Designing a minibinder against an Hfx-Cass5 domain protein

The surface covered by the binder was a patch of helices and loops, where acidic and basic side chains lay among small polar groups and exposed hydrophobic ones. It belonged to the Integron Cassette Protein Hfx-Cass5 domain-containing protein from Bacteroidota, and the binder was a helical miniprotein of 75 residues.

Target sequence: MIDDQILELGIDDKKRLYIKPVTERFVLIYRTATEVHWDDKGLFLYSPEPRGWTYFDWYRHIIEVVKNECDCKLILSEQTVWTNIANDLRKEIENC

Starting design: SVELEFTPGHEEAFLEFLREKARRYFRMMRKYRGAETEEEIEELVEERVRDIRSDEEFLRERRRLFLRKLRRALQ

Modelled complex:
Amino acid sequence: MIDDQILELGIDDKKRLYIKPVTERFVLIYRTATEVHWDDKGLFLYSPEPRGWTYFDWYRHIIEVVKNECDCKLILSEQTVWTNIANDLRKEIENC
Amino acid sequence: SVELEFTPGHEEAFLEFLREKARRYFRMMRKYRGAETEEEIEELVEERVRDIRSDEEFLRERRRLFLRKLRRALQ
């Protein structure tokens, strides 16, 4: 299993949770049919706008899909940039 | 380290690997999306495996993942 760090974790203006990895590119992840997507221009993973799930549920789902389907562990660090993430959501993610 | 190559002898284990991964996701999605009975999940699993097998590029990637995990388990 390879490790990669999270460069940025945020919510975009379309209300989608996104994660930018430092190194890995997940160009085939959409073929897993898990609602985890890759934007190859912006180099980020993203999920749909939440309807029945919370943003924390989608965070956990992205991490699990990348681990199980791509054999990659995404790691938070002190270098991670947090964009448009409420403090309580950040705390949930950091304590996960 | 030993390089593993995909052979016909791997086919049955590989198909079960695909089924188990699909089954895990559909069961998890059932909890969050109000999805289906176990019988319905098995139907979705078989459909998913057929879709993967028709997608040559993804099938090769899935075989590489299978071999990587198998190699790790042998260590």

All structures and outcomes here were computed, and none was confirmed by experiment. Each variant was made from the working design, meaning the best one so far, and judged against it.

The binder was first changed by R62K. Its Arg62, in helix 3, had formed a salt bridge with target Glu69 and a hydrogen bond to that residue's backbone. Predicted binding was impaired. The variant had no reliable placement on the target, suggesting that positive charge alone could not replace arginine's reach and hydrogen bonding.

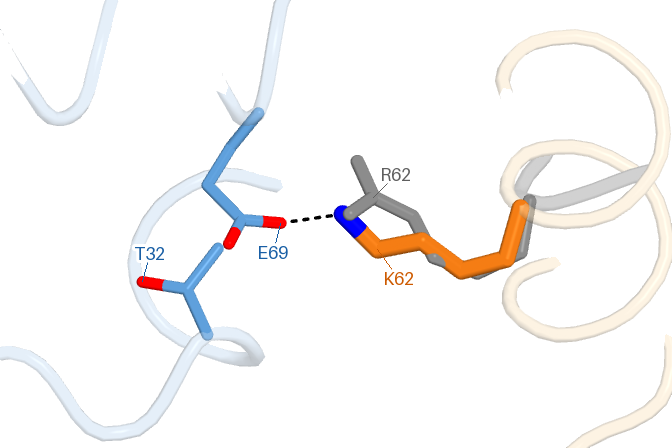
R62K beside target Thr32 and Glu69, with the old side chain in gray, the new one in orange and target residues in blue. In every panel, a dashed line is a polar contact in that particular model; the text counts only contacts that most of the models share.

R62Y put an aromatic ring in place of the same partner of target Glu69. I judged it a loser for predicted binding. Its bound arrangement was uncertain; tyrosine can donate a hydrogen bond, but probably could not make up for the salt bridge.

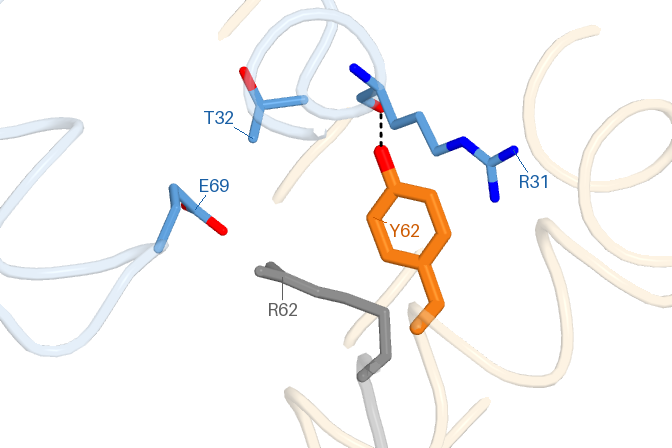
R62Y with target Arg31, Thr32 and Glu69.

F58W enlarged binder Phe58, a helix 3 residue that rested against target Arg31 and Thr32. Checked in silico, it looked like a downgrade. No dependable complex emerged, so a poor fit for the larger ring was only a possible explanation.

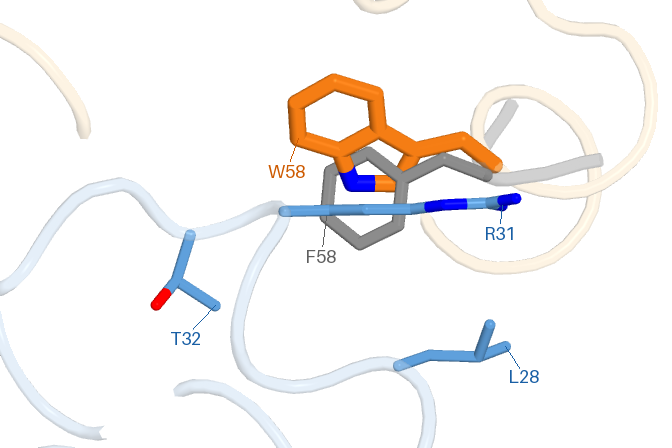
F58W with target Leu28, Arg31 and Thr32.

F58Q exchanged that same ring, lying against target Arg31 and Thr32, for a polar amide. Predicted recognition of the target was poorer than in the working design. The binder could not be positioned with confidence, perhaps because this spot preferred a nonpolar side chain.

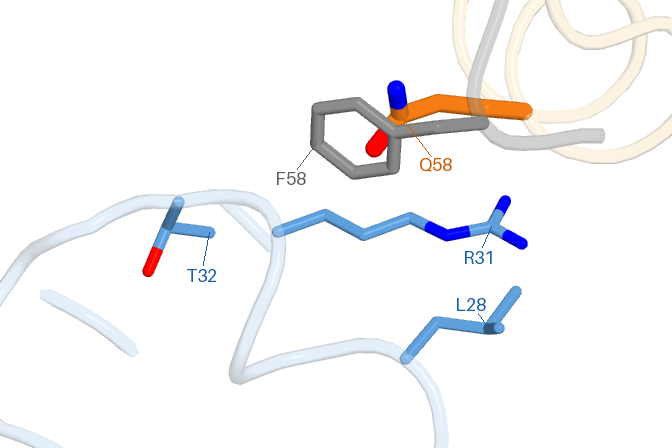
F58Q with target Leu28, Arg31 and Thr32.

The binder was next changed by K21S in helix 1, where Lys21 had hydrogen-bonded to the backbone of target Asn68 and leaned on target Glu69. What followed was a large enhancement of predicted binding. Ser21 hydrogen-bonded to target Glu69, and binder Lys69 took over the bond to the Asn68 backbone. Binder Arg24 lost its salt bridge to target Glu64, and binder Tyr25 its hydrogen bond to target Glu69. The shorter side chain may have let the helices settle more comfortably. K21S was carried forward.

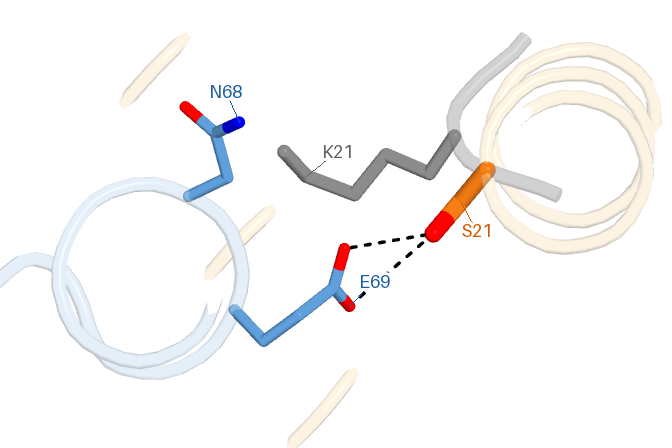
K21S with target Asn68 and Glu69.

R62K was then tried in this new background, where binder Arg62 still held both the side chain and backbone of target Glu69. I called it a loser for predicted binding, by a wide margin. Lysine kept the salt bridge but not the backbone bond. Binder Tyr25 regained its hydrogen bond to target Glu69, while it and binder Met28 lost contact with target His61. Arginine's hold on the backbone probably helped to align the interface.

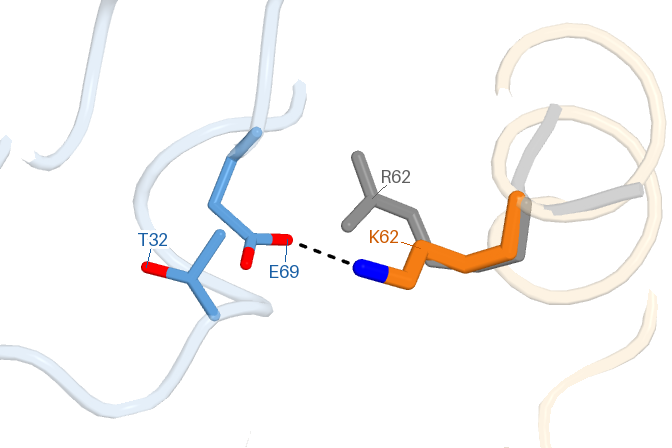
R62K in the Ser21 background, with target Thr32 and Glu69.

Y32P replaced a binder loop tyrosine that lay against target Trp53 and Trp58. In the computed comparison it looked like an upgrade. Pro32 made no consistent target contact, binder Tyr25 recovered its hydrogen bond to target Glu69, and binder Arg33 lost its salt bridge to target Glu35. These contacts did not readily explain the gain, although proline may have restrained the loop usefully. Y32P joined K21S in the working design.

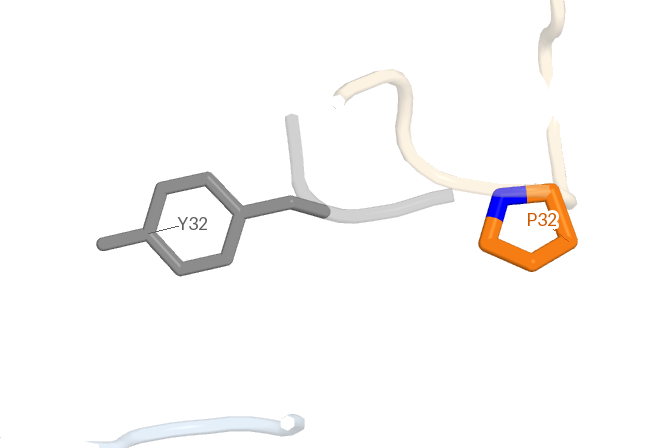
Y32P, with the old binder laid onto the new pose and no target residue near enough to draw.

Y25L altered binder Tyr25 in helix 1, which touched target Thr34, His61, Val65 and Glu69 and hydrogen-bonded to the last. Modelled recognition was poorer than in the working design. Leucine reached only Thr34 and Glu69 on the target. Binder Ser21 also lost its bond to target Glu69, and binder Met28 its contact with target Trp53. Leucine's inability to form side-chain hydrogen bonds may have counted against it at this partly polar site.

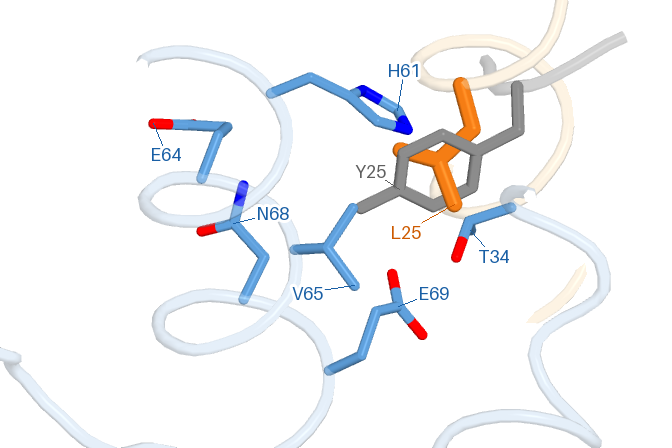
Y25L with target Thr34, His61, Glu64, Val65, Asn68 and Glu69.

The binder was changed by D55E and R62N together. Its loop residue Asp55 had paired with target Arg31, and its Arg62 with target Glu69. Predicted binding was severely impaired, and no trustworthy arrangement was found. Asparagine, short and neutral, seemed a poor substitute for arginine, but the longer acid could also have contributed.

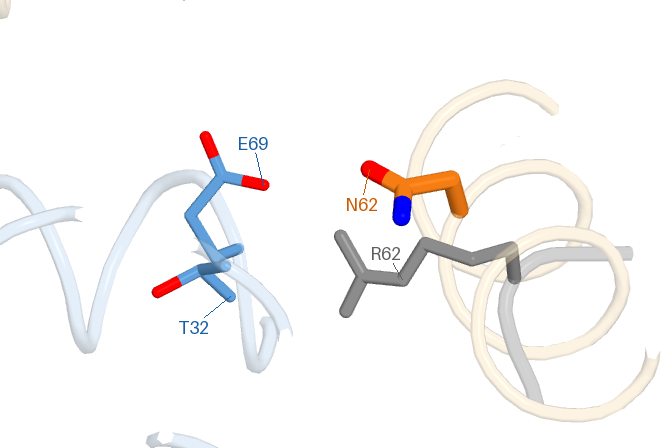
R62N with target Thr32 and Glu69.

M28I and L65N changed binder Met28, which met target Trp53 from helix 1, and binder Leu65, which lay across target Glu69 and Asp71 from helix 3. I rated the pair a heavy loser for expected binding. The new contacts could not be assigned reliably. Nonpolar packing may have suffered at either site, and neither mutation was tested alone.

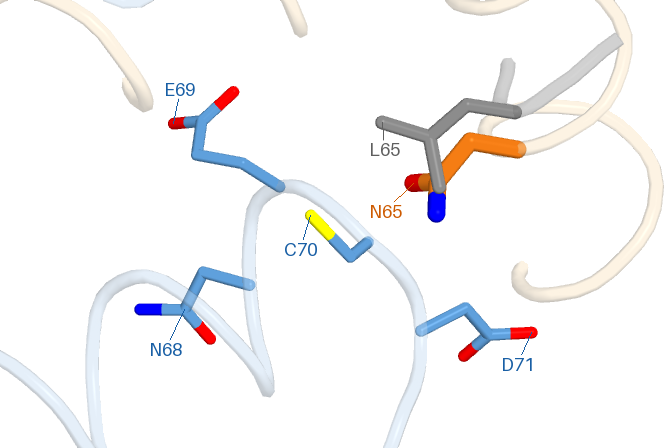
L65N with target Asn68, Glu69, Cys70 and Asp71.

R24A and R62F replaced binder Arg24, now only grazing target Asn68, and binder Arg62, the partner of target Glu69. Checked by computation, this looked like a major downgrade, with no well-defined complex. Phenylalanine could supply neither the salt bridge nor the backbone bond, a plausible cause, though the alanine's share was unknown.

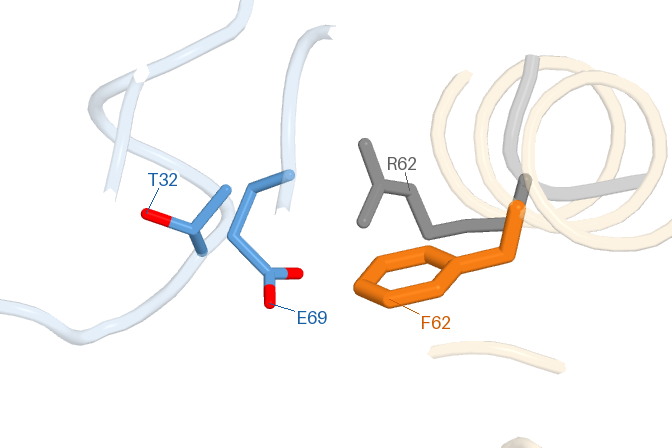
R62F with target Thr32 and Glu69, the variant laid onto the earlier design's pose.

R24S came with R48F. Binder Arg24 just brushed target Asn68, whereas binder Arg48, in helix 2, hydrogen-bonded to the backbone of target Arg31 and touched target Ala33. Predicted recognition was far poorer than in the working design, and the binder's position was unresolved. Removing a donor to the target backbone may have mattered, but the two effects could not be separated.

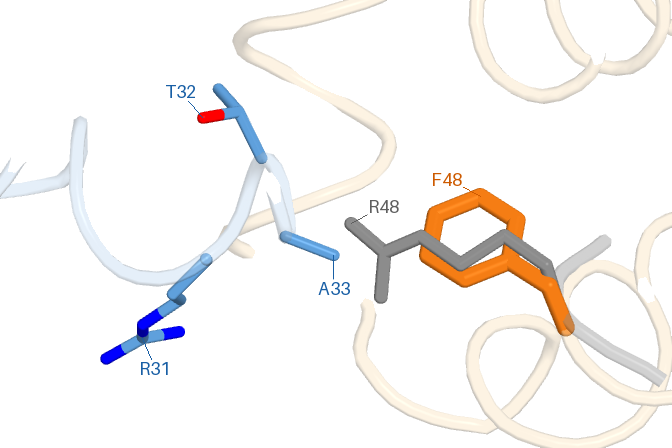
R48F with target Arg31, Thr32 and Ala33, the variant laid onto the earlier design's pose.

The binder was changed by R62T alone, putting threonine where arginine had engaged target Glu69. A large impairment of predicted binding followed. No convincing placement remained, consistent with a need for arginine's long, charged, hydrogen-bonding side chain.

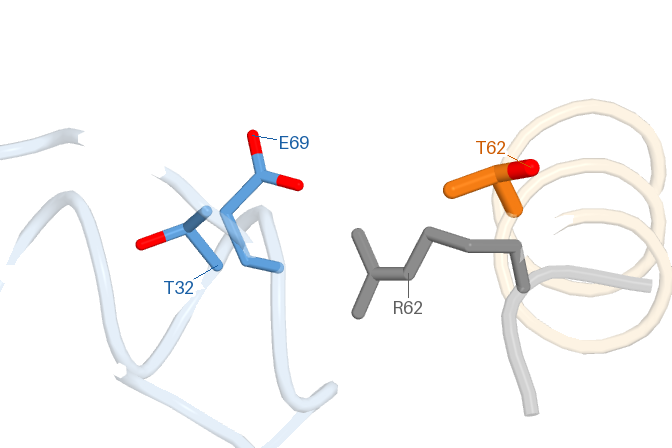
R62T with target Thr32 and Glu69.

S21K and L65T restored lysine where binder Ser21 bonded to target Glu69, and shortened binder Leu65, which contacted target Glu69 and Asp71. I counted this a substantial loser for predicted binding. The geometry of the complex was uncertain. Undoing the favorable serine mutation could have accounted for the drop, so the variant said little about threonine itself.

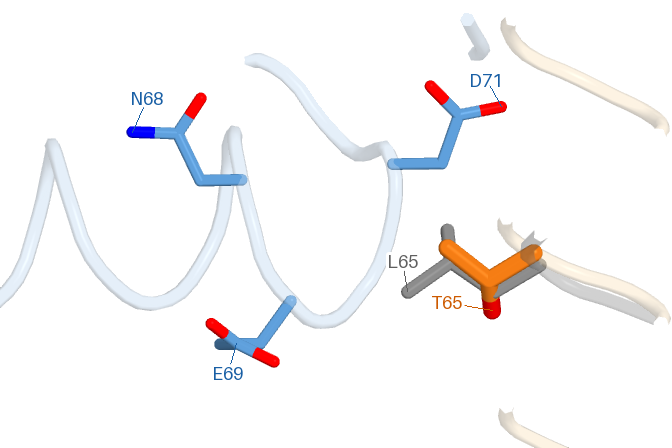
L65T with target Asn68, Glu69 and Asp71.

F58S put a small hydroxyl side chain where binder Phe58 covered target Arg31 and Thr32. In silico it looked like a steep downgrade. The binder found no secure seat, and, as with glutamine, the likely cost was lost nonpolar contact.

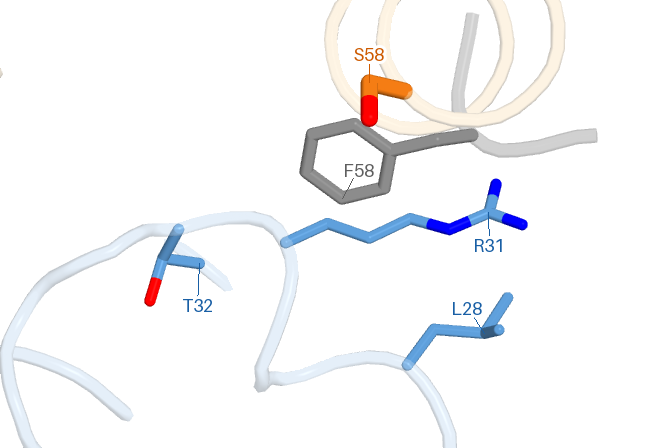
F58S with target Leu28, Arg31 and Thr32.

K69H changed binder Lys69 in helix 3, a hydrogen bond donor to the backbone of target Asn68. Computed recognition fell far below that of the working design. Histidine merely skimmed target Asn68 and Asp71. It was probably too short to keep the bond, and its usually neutral ring offered less to an acidic neighborhood.

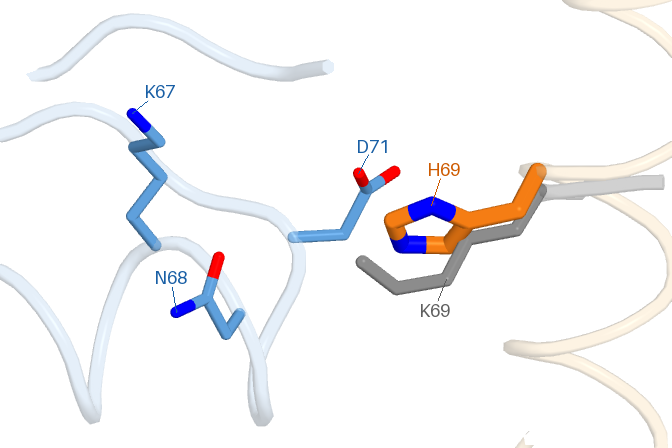
K69H with target Lys67, Asn68 and Asp71.

The binder was changed by Y25D and E57R. Its Tyr25 had contacted target Thr34, His61 and Val65 and hydrogen-bonded to target Glu69; its Glu57, in helix 3, had touched target Leu28 and formed a salt bridge with target Arg31. Predicted binding was enhanced. Asp25 sat against target Ala33 and Thr34, hydrogen-bonding to the threonine's backbone and side chain, while Arg57 had no persistent partner. Binder Arg48 gained a hydrogen bond to target Thr34, binder Asp51 paired with target Arg31, and binder Phe58 picked up target Leu28 as binder Glu61 released it. The new polar network may have outweighed the lost aromatic packing, but neither mutation could be credited alone. Both were carried forward.

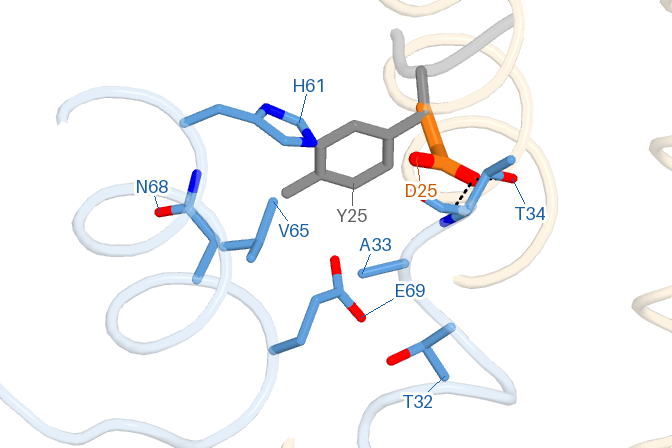
Y25D with target Thr32, Ala33, Thr34, His61, Val65, Asn68 and Glu69.

F58V put a small branched side chain at binder Phe58, which now touched target Leu28, Arg31 and Thr32. I called it about neutral for predicted binding. Valine kept only the Arg31 contact, and binder Glu61 returned to target Leu28. Binder Arg57 came near the like-charged target Arg31, and binder Arg48 lost its bond to that residue's backbone. Nonpolar character may have been enough in this background. The working design kept Phe58.

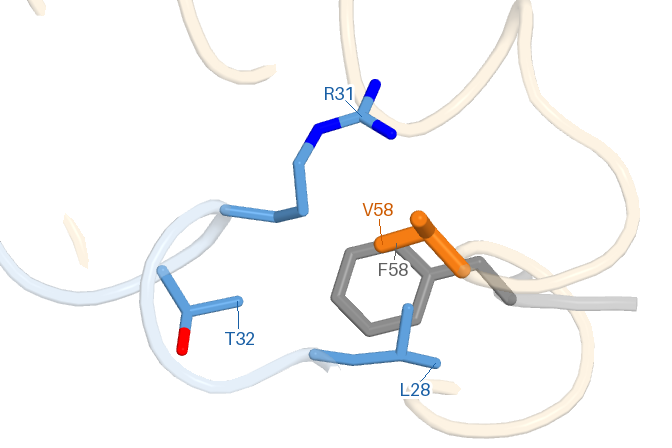
F58V with target Leu28, Arg31 and Thr32.

The best design of the series carried K21S, Y25D, Y32P and E57R. It ranked far above the start in predicted binding, and its interface was modelled with confidence.

Final design: SVELEFTPGHEEAFLEFLRESARRDFRMMRKPRGAETEEEIEELVEERVRDIRSDERFLRERRRLFLRKLRRALQ

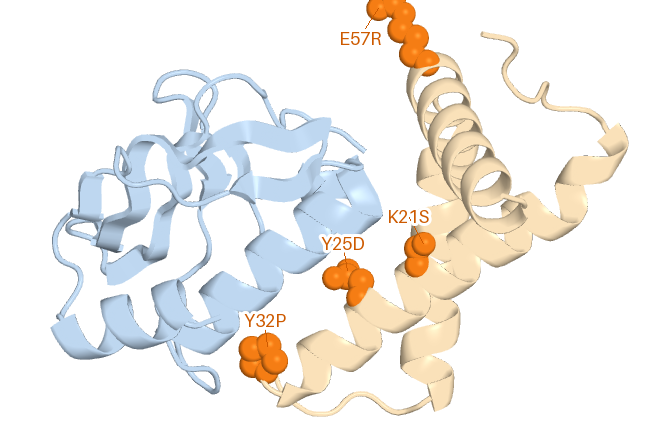
The whole final complex, with the target pale blue, the binder pale orange and the side chains that differ from the start as orange spheres.

Taken together, the predictions favored a binder whose helix 3 met the target's acidic stretch with long basic side chains. Binder Arg62 held target Glu69 by charge and a backbone bond, and every variant that replaced it fared worse, even with lysine. Binder Lys69 reached the backbone of target Asn68. Alongside them, binder Leu65 supplied nonpolar contact, and binder Arg68 and Arg72, never varied, paired with target Asp71.

Around target Arg31 to Thr34, the favored arrangement combined hydrogen bonds from binder Asp25 and Arg48, salt bridges from binder Asp51 and Asp55, and a nonpolar residue at binder position 58, either phenylalanine or, in the final background, valine. Target Trp53 was covered by binder Met28, Met29, Lys31 and Pro32. In the final complex that proline also touched target Trp58, and binder Arg33 again paired with target Glu35. Serine was preferred to lysine at binder position 21, although it was not among the final contacts.

On the binder, the predictions argued against replacing Arg62, against polar residues or tryptophan at 58, and against leucine at 25 or histidine at 69. More broadly, they favored side chains with the right length and chemistry to hydrogen-bond to this target's exposed backbone, supported by matching charges and nonpolar packing.